# Side-chain substitutions in a minibinder against a Gordonia MSMEG_0570 family protein

The target, an MSMEG_0570 family protein from Gordonia: MPEMTVQVRWPDGLFRQYYSPSLVLHDHLAPGSYRVDDFRLRATTALEEASARVRAKYGFACTSAAASAEAIVSDAARHPDSAEVEVVSMYPPLPAHTVSTPVVASLHPGSTSGEKDS

The starting design, a 93-residue minibinder: SDELTRRLIAAFGRENAEMLEREGQLAEDAETQATFGKLMVQNIEFWVRKDRAAGLSDEEITRRSRERNRRDMRGFLAKLREARARRAARRRR

Predicted structure:
Amino acid sequence: MPEMTVQVRWPDGLFRQYYSPSLVLHDHLAPGSYRVDDFRLRATTALEEASARVRAKYGFACTSAAASAEAIVSDAARHPDSAEVEVVSMYPPLPAHTVSTPVVASLHPGSTSGEKDS
Amino acid sequence: SDELTRRLIAAFGRENAEMLEREGQLAEDAETQATFGKLMVQNIEFWVRKDRAAGLSDEEITRRSRERNRRDMRGFLAKLREARARRAARRRR
């Protein structure tokens, strides 16, 4: 079962890393900013799904997902629901083995409208 | 490194290893068995912490942890047997 980590910057600047026993967090989160309450709900929902996947494969309840969910709830409780929390990175990334497109696909100066930077 | 947690990990690790040895070890299961070992450690650490927060004595924590380990090991062995059976069935095709 592939495992993953998510690195998060809380509104006070604190970095925290959370473990998941499954890649399912990618179904619920992507790098970027969230409201604290939205992040908490997405992350805990994903960890419940991760636990279900572990039980399906290994035959018992996964407490590492529960521990991560507990840590996220505790960390989130230190901040207002509407404050901004950032998902900085998710490792490993989605399982696409395609290397980044070479720079040959670079933006042309005259095509800036309608193109969003990422 | 809580001393109770270390003792439980060692004791249940030995018990589980004996059960896996009786079940037979296949190279195809090595990664799955290694993952189970990591999950077992995480589960022991989690429940010792939770049970202490609930005010349970070391004796109660040990008793509950042993029951959980035995239940979890039975669940794992059932899944291991299912996976082996599926592989064997695919090979007969």

The site centred on a target loop, Gly59, Phe60 and Ala61, between a helix bearing Tyr58 and another bearing Thr63, Ser64, Ala67 and Glu70. The binder met this surface with its second and third helices. None of these binders was made or assayed, so all structures and effects on binding are predictions.

## Design 1: F36Q/N43Q

F36Q/N43Q ranked far worse than the starting design. On the binder's second helix, Gln36 still touched target Phe60, but with a polar amide replacing an aromatic ring. The longer Gln43 stayed against target Thr63, yet lost the side-chain hydrogen bonds that Asn43 had made to Thr63 and the Ala61 backbone. Either change could have been costly.

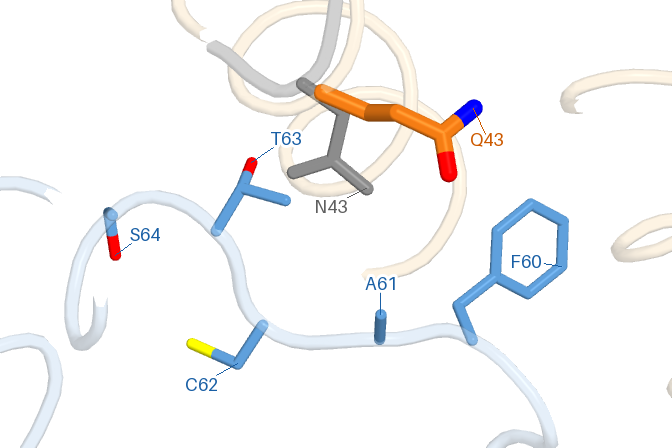
N43Q near target Phe60, Ala61 and Thr63, with the old side chain gray, the new one orange and target residues blue. Only one of the repeated predictions is pictured each time, with dashes for its possible hydrogen bonds; some don't hold up in repeat predictions, and the text doesn't count them.

## Design 2: F46Y

F46Y had a positive predicted effect and became the best design so far. Phe46, on the binder's second helix, had rested against target Thr63 and Ala67. Tyrosine preserved those contacts and also reached target Glu70, forming a hydrogen bond. The likely advantage was a hydroxyl donor placed beside a carboxylate at no cost to ring packing.

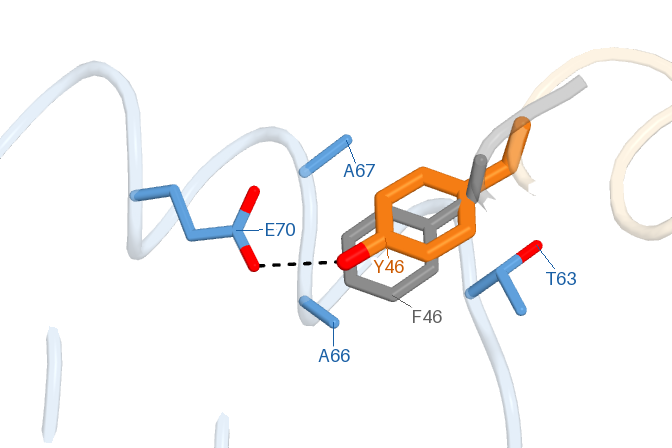
F46Y with target Thr63, Ala66, Ala67 and Glu70.

## Design 3: Q42T/D72Y

Q42T/D72Y ranked worse than design 2. In that design, the backbone of binder Gln42 had hydrogen-bonded to target Thr63; Thr42 leaned on target Ser64 instead. Tyr72, on the binder's third helix, touched target Phe60 as aspartate had. Binder Asn43 also lost its bonds to target Ala61 and Thr63, suggesting that one or both substitutions disturbed the neighbouring polar contacts.

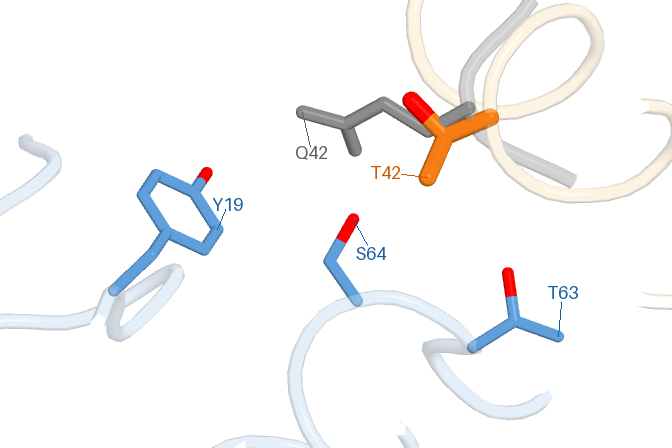
Q42T with target Tyr19, Thr63 and Ser64.

## Design 4: Q42M/Y46M

The predicted effect of Q42M/Y46M was strongly negative. Binder Met42 exchanged the backbone bond to target Thr63 for contact with Ser64. Binder Met46 still covered target Thr63 and Ala67 but, with no hydroxyl, gave up Glu70. That loss plausibly contributed, although the paired change left its share uncertain.

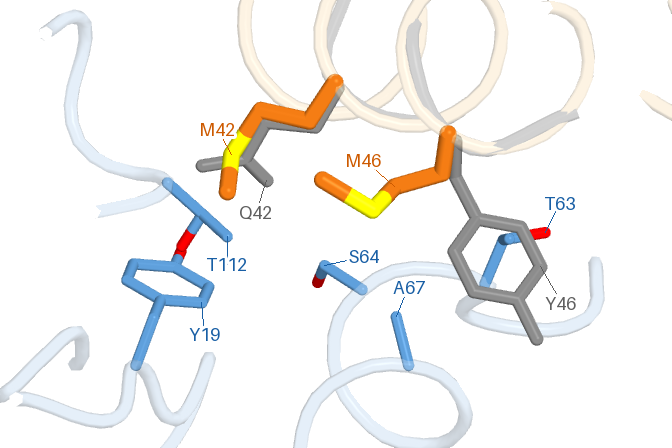
Y46M and Q42M near target Tyr19, Thr63, Ser64 and Ala67, with the old binder superimposed on the new pose.

## Design 5: K79E

K79E ranked worse. Lys79, on the binder's third helix, had lain along target residues Ala56 to Gly59 and hydrogen-bonded to the Ala56 backbone. Glutamate kept only the contacts with Lys57 and Tyr58. Exposed carbonyls at the end of a helix suit a positively charged donor, which probably explained the preference for lysine.

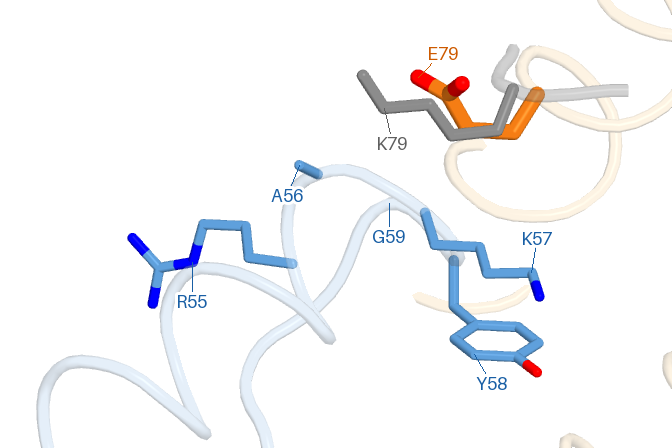
K79E beside the target stretch from Arg55 to Gly59.

## Design 6: Y46F/R49F

Y46F/R49F also ranked below the best design so far. Returning binder position 46 to phenylalanine removed the bond to target Glu70 and undid the substitution of design 2, which could account for the decline. Binder Arg49 had only grazed target Ala67, and Phe49 found no lasting partner.

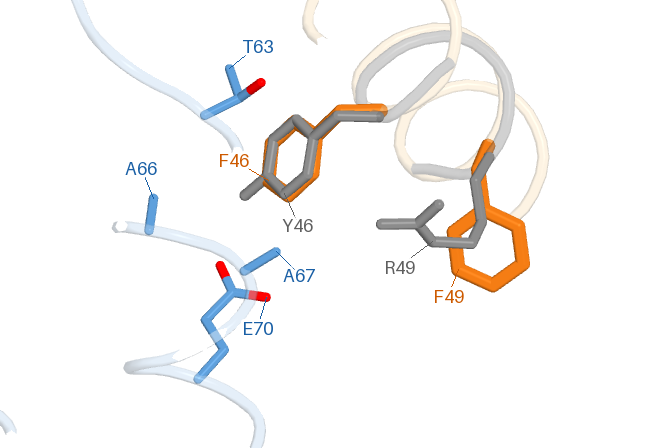
Y46F and R49F with target Thr63, Ala66, Ala67 and Glu70.

## Design 7: Y46Q

Y46Q had a negative predicted effect. Binder Gln46 settled against target Thr63 and Ser64, leaving Ala67 and Glu70, and binder Gln42 lost its backbone bond to Thr63. Glutamine can donate hydrogen bonds, but it apparently lacked the reach and rigidity with which tyrosine spanned this helix.

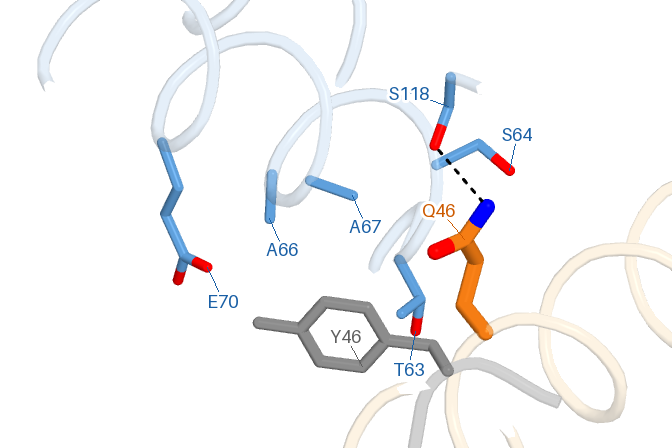
Y46Q with target Thr63, Ser64, Ala67 and Glu70.

## Design 8: F76I

With F76I, the design ranked far worse. Phe76, on the binder's third helix, had rested against target Tyr58, and the two backbones had shared a hydrogen bond. Ile76 lost both interactions and touched target Phe60 instead. Hydrophobicity alone was evidently insufficient, perhaps because isoleucine's branch beside the backbone fitted poorly here.

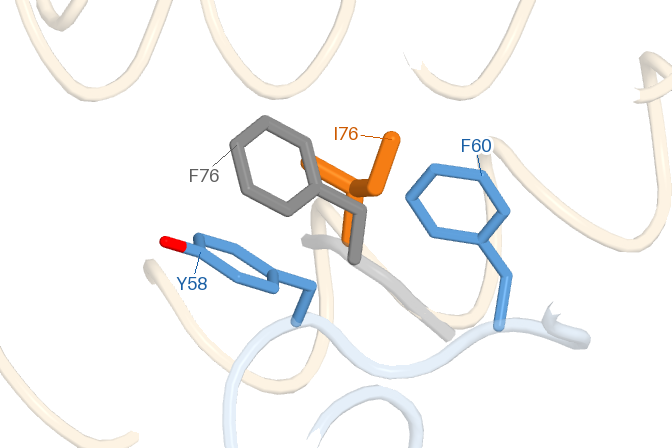
F76I with target Tyr58 and Phe60.

## Design 9: L39I

L39I left the ranking about the same, so design 2 was retained. Leu39, on the binder's second helix, had touched target Val54, Tyr58 and Phe60. Isoleucine lost Val54 but kept both aromatic partners, which seemed to be enough at this position.

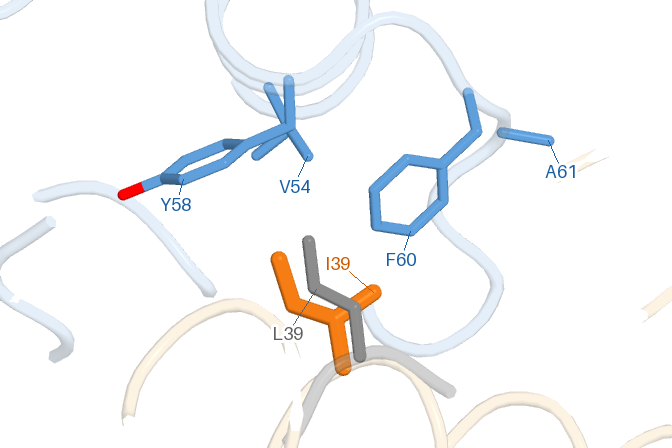
L39I with target Val54, Tyr58, Phe60 and Ala61.

## Design 10: F76M

F76M had an essentially neutral predicted effect and was not carried forward. Like isoleucine, binder Met76 traded target Tyr58 for Phe60, so that trade could not by itself explain design 8. The flexible, unbranched methionine may have fitted more easily. A new hydrogen bond from binder Asp72 to the target's Ala61 backbone may also have compensated.

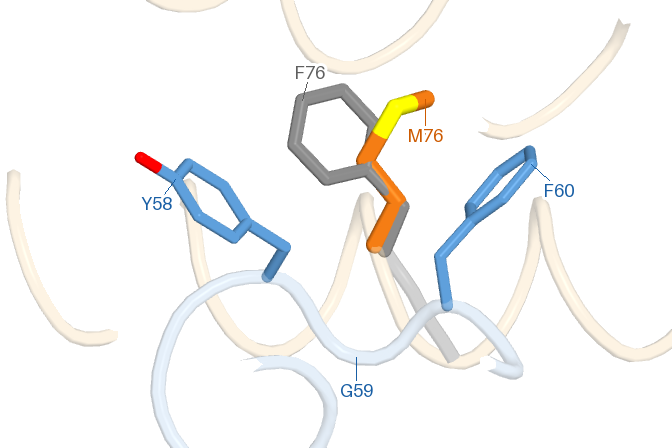
F76M with target Tyr58, Gly59 and Phe60.

## Design 11: N43L/G75N

N43L/G75N ranked worse than design 2. Binder Leu43 touched target Phe60 and Thr63 and bonded to Thr63 through its own backbone, but its nonpolar side chain could not replace asparagine's hydrogen bonds. On the binder's third helix, Gly75 had only brushed target Tyr58 and Gly59, whereas Asn75 bonded to the Gly59 backbone. The loss at position 43 may have outweighed that new bond, though neither substitution was tried alone.

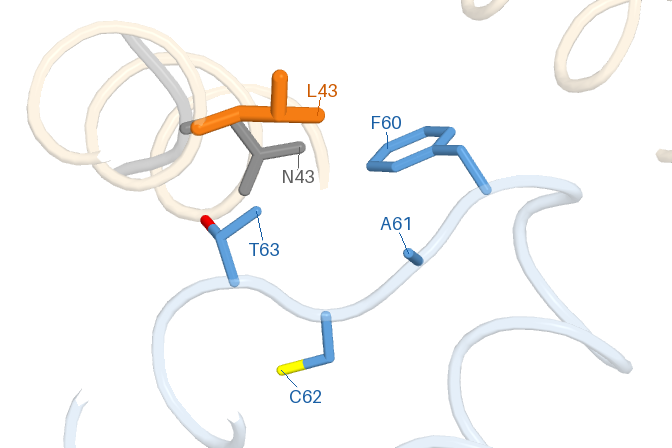
N43L with target Phe60, Ala61, Cys62 and Thr63.

## Design 12: L39F/D72E

L39F/D72E ranked about level with design 2, which remained the best design so far. Binder Phe39 kept leucine's partners and additionally reached target Pro21, while binder Glu72 preserved both the negative charge and the contact with target Phe60. The hydrophobic patch appeared to have room for a ring, unless opposing effects of the two substitutions cancelled.

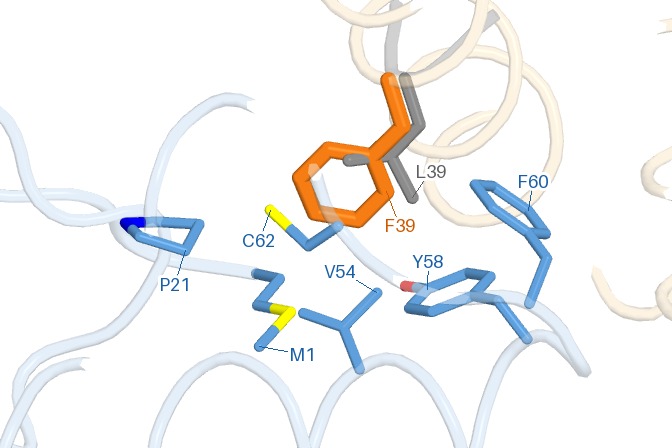
L39F with target Pro21, Val54, Tyr58 and Phe60.

## Design 13: Q42L/N43H

Q42L/N43H had a large negative predicted effect. Binder Leu42 lay against target Tyr19 and Ser64, without the backbone bond to Thr63. Binder His43 maintained hydrogen bonds to target Thr63 and touched Phe60, but lost the Ala61 backbone. Glutamine and leucine had lost that bond too, hinting that asparagine's short amide suited the loop, although a second substitution accompanied each replacement.

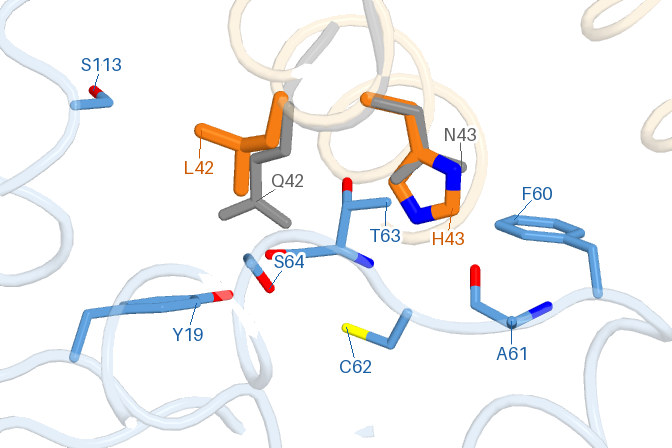
N43H and Q42L near target Tyr19, Phe60, Ala61, Thr63 and Ser64, with the old binder superimposed on the new pose.

## Design 14: W47V

W47V ranked far worse. Trp47, on the binder's second helix, had made only marginal contact with target Thr63, and valine made no consistent contact. This small difference did not explain so large a drop. Binder Leu39 also lost target Val54, and binder Gln42 its bond to Thr63, so the bulky indole may have supported the binder's own structure.

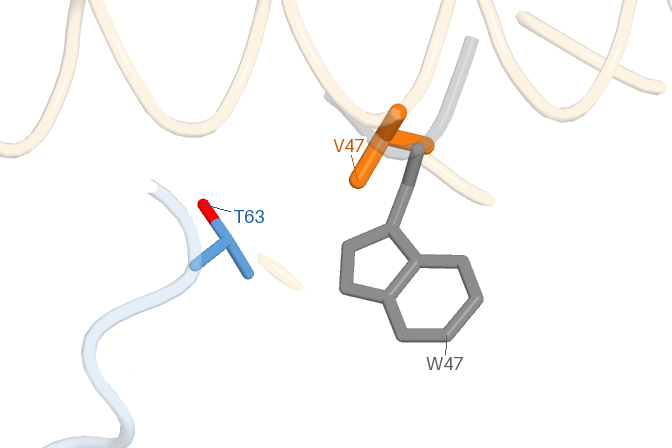
W47V with target Thr63.

## Design 15: F36M/D72N

F36M/D72N ranked better than design 2 and became the best design so far. Binder Met36 and Asn72 both stayed against target Phe60, and Asn72 added a hydrogen bond to the Ala61 backbone. Binder Met73 joined the cluster around Phe60 and binder Tyr46 reached target Ala66, although the side chain of binder Asn43 lost its bonds to Thr63. A pliable methionine and a neutral amide may have fitted the loop more closely, but the credit could not be divided between them.

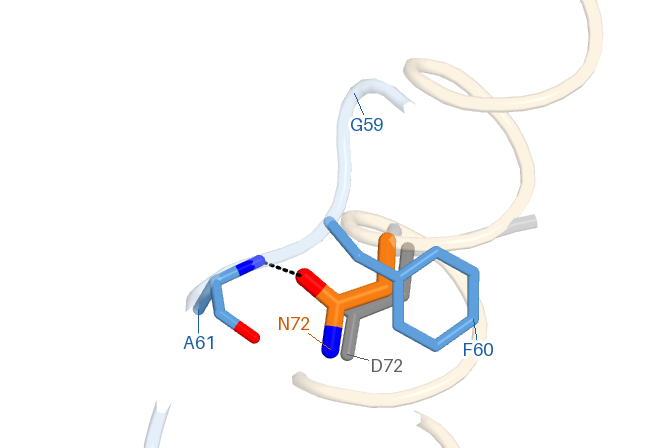
D72N with target Gly59, Phe60 and Ala61.

## Design 16: Y46N

The predicted effect of Y46N was sharply negative, so design 15 was retained. The short binder Asn46 touched and hydrogen-bonded to target Thr63, but no longer reached Ala66, Ala67 or Glu70. Binder Asn43 regained its bonds to Thr63, and binder Gln42 bonded to target Ser64. These polar gains apparently could not replace tyrosine's broad packing and its link to the carboxylate.

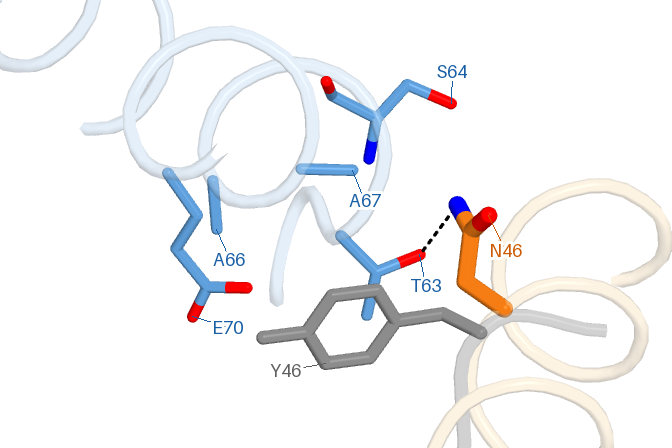
Y46N with target Thr63, Ser64, Ala66, Ala67 and Glu70.

## What this target wants from a binder

The best design overall was design 15, carrying F36M/F46Y/D72N. It ranked far better than the starting design, and its interface was predicted with confidence.

Its sequence: SDELTRRLIAAFGRENAEMLEREGQLAEDAETQATMGKLMVQNIEYWVRKDRAAGLSDEEITRRSRERNRRNMRGFLAKLREARARRAARRRR

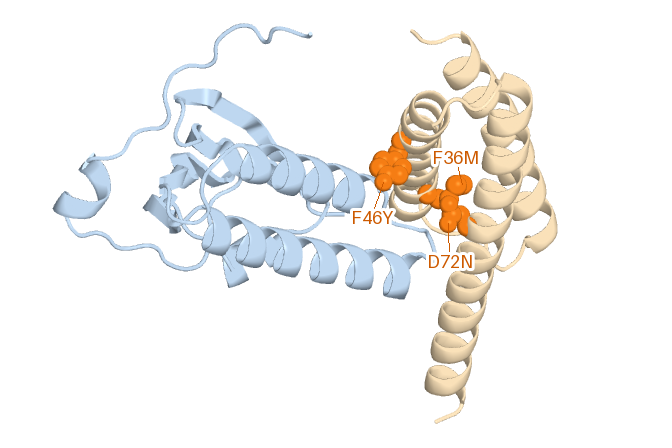
The final complex, with the target pale blue, the binder pale orange and side chains that differ from the start as orange spheres.

The predictions favored hydrophobic cover for target Tyr58 and Phe60, supplied by binder Met36, Leu39, Met40, Met73 and Phe76. Position 39 tolerated isoleucine and, alongside D72E, phenylalanine. Position 76 accepted phenylalanine or methionine.

Around that patch, the predictions favored well-placed polar groups. Binder Asn43 and Asn72 bonded to the target's Ala61 backbone, and binder Lys79 to the Ala56 backbone. The clearest preference was for tyrosine at binder position 46, lying along the target helix and bonding to Glu70, which also formed a salt bridge with binder Lys50.

The predictions argued against replacing Tyr46, shrinking Trp47 to valine, or putting isoleucine at binder position 76 or glutamate at 79. They also favored leaving binder Gln42 and Asn43 alone, with less certainty because those residues were only ever changed in paired substitutions.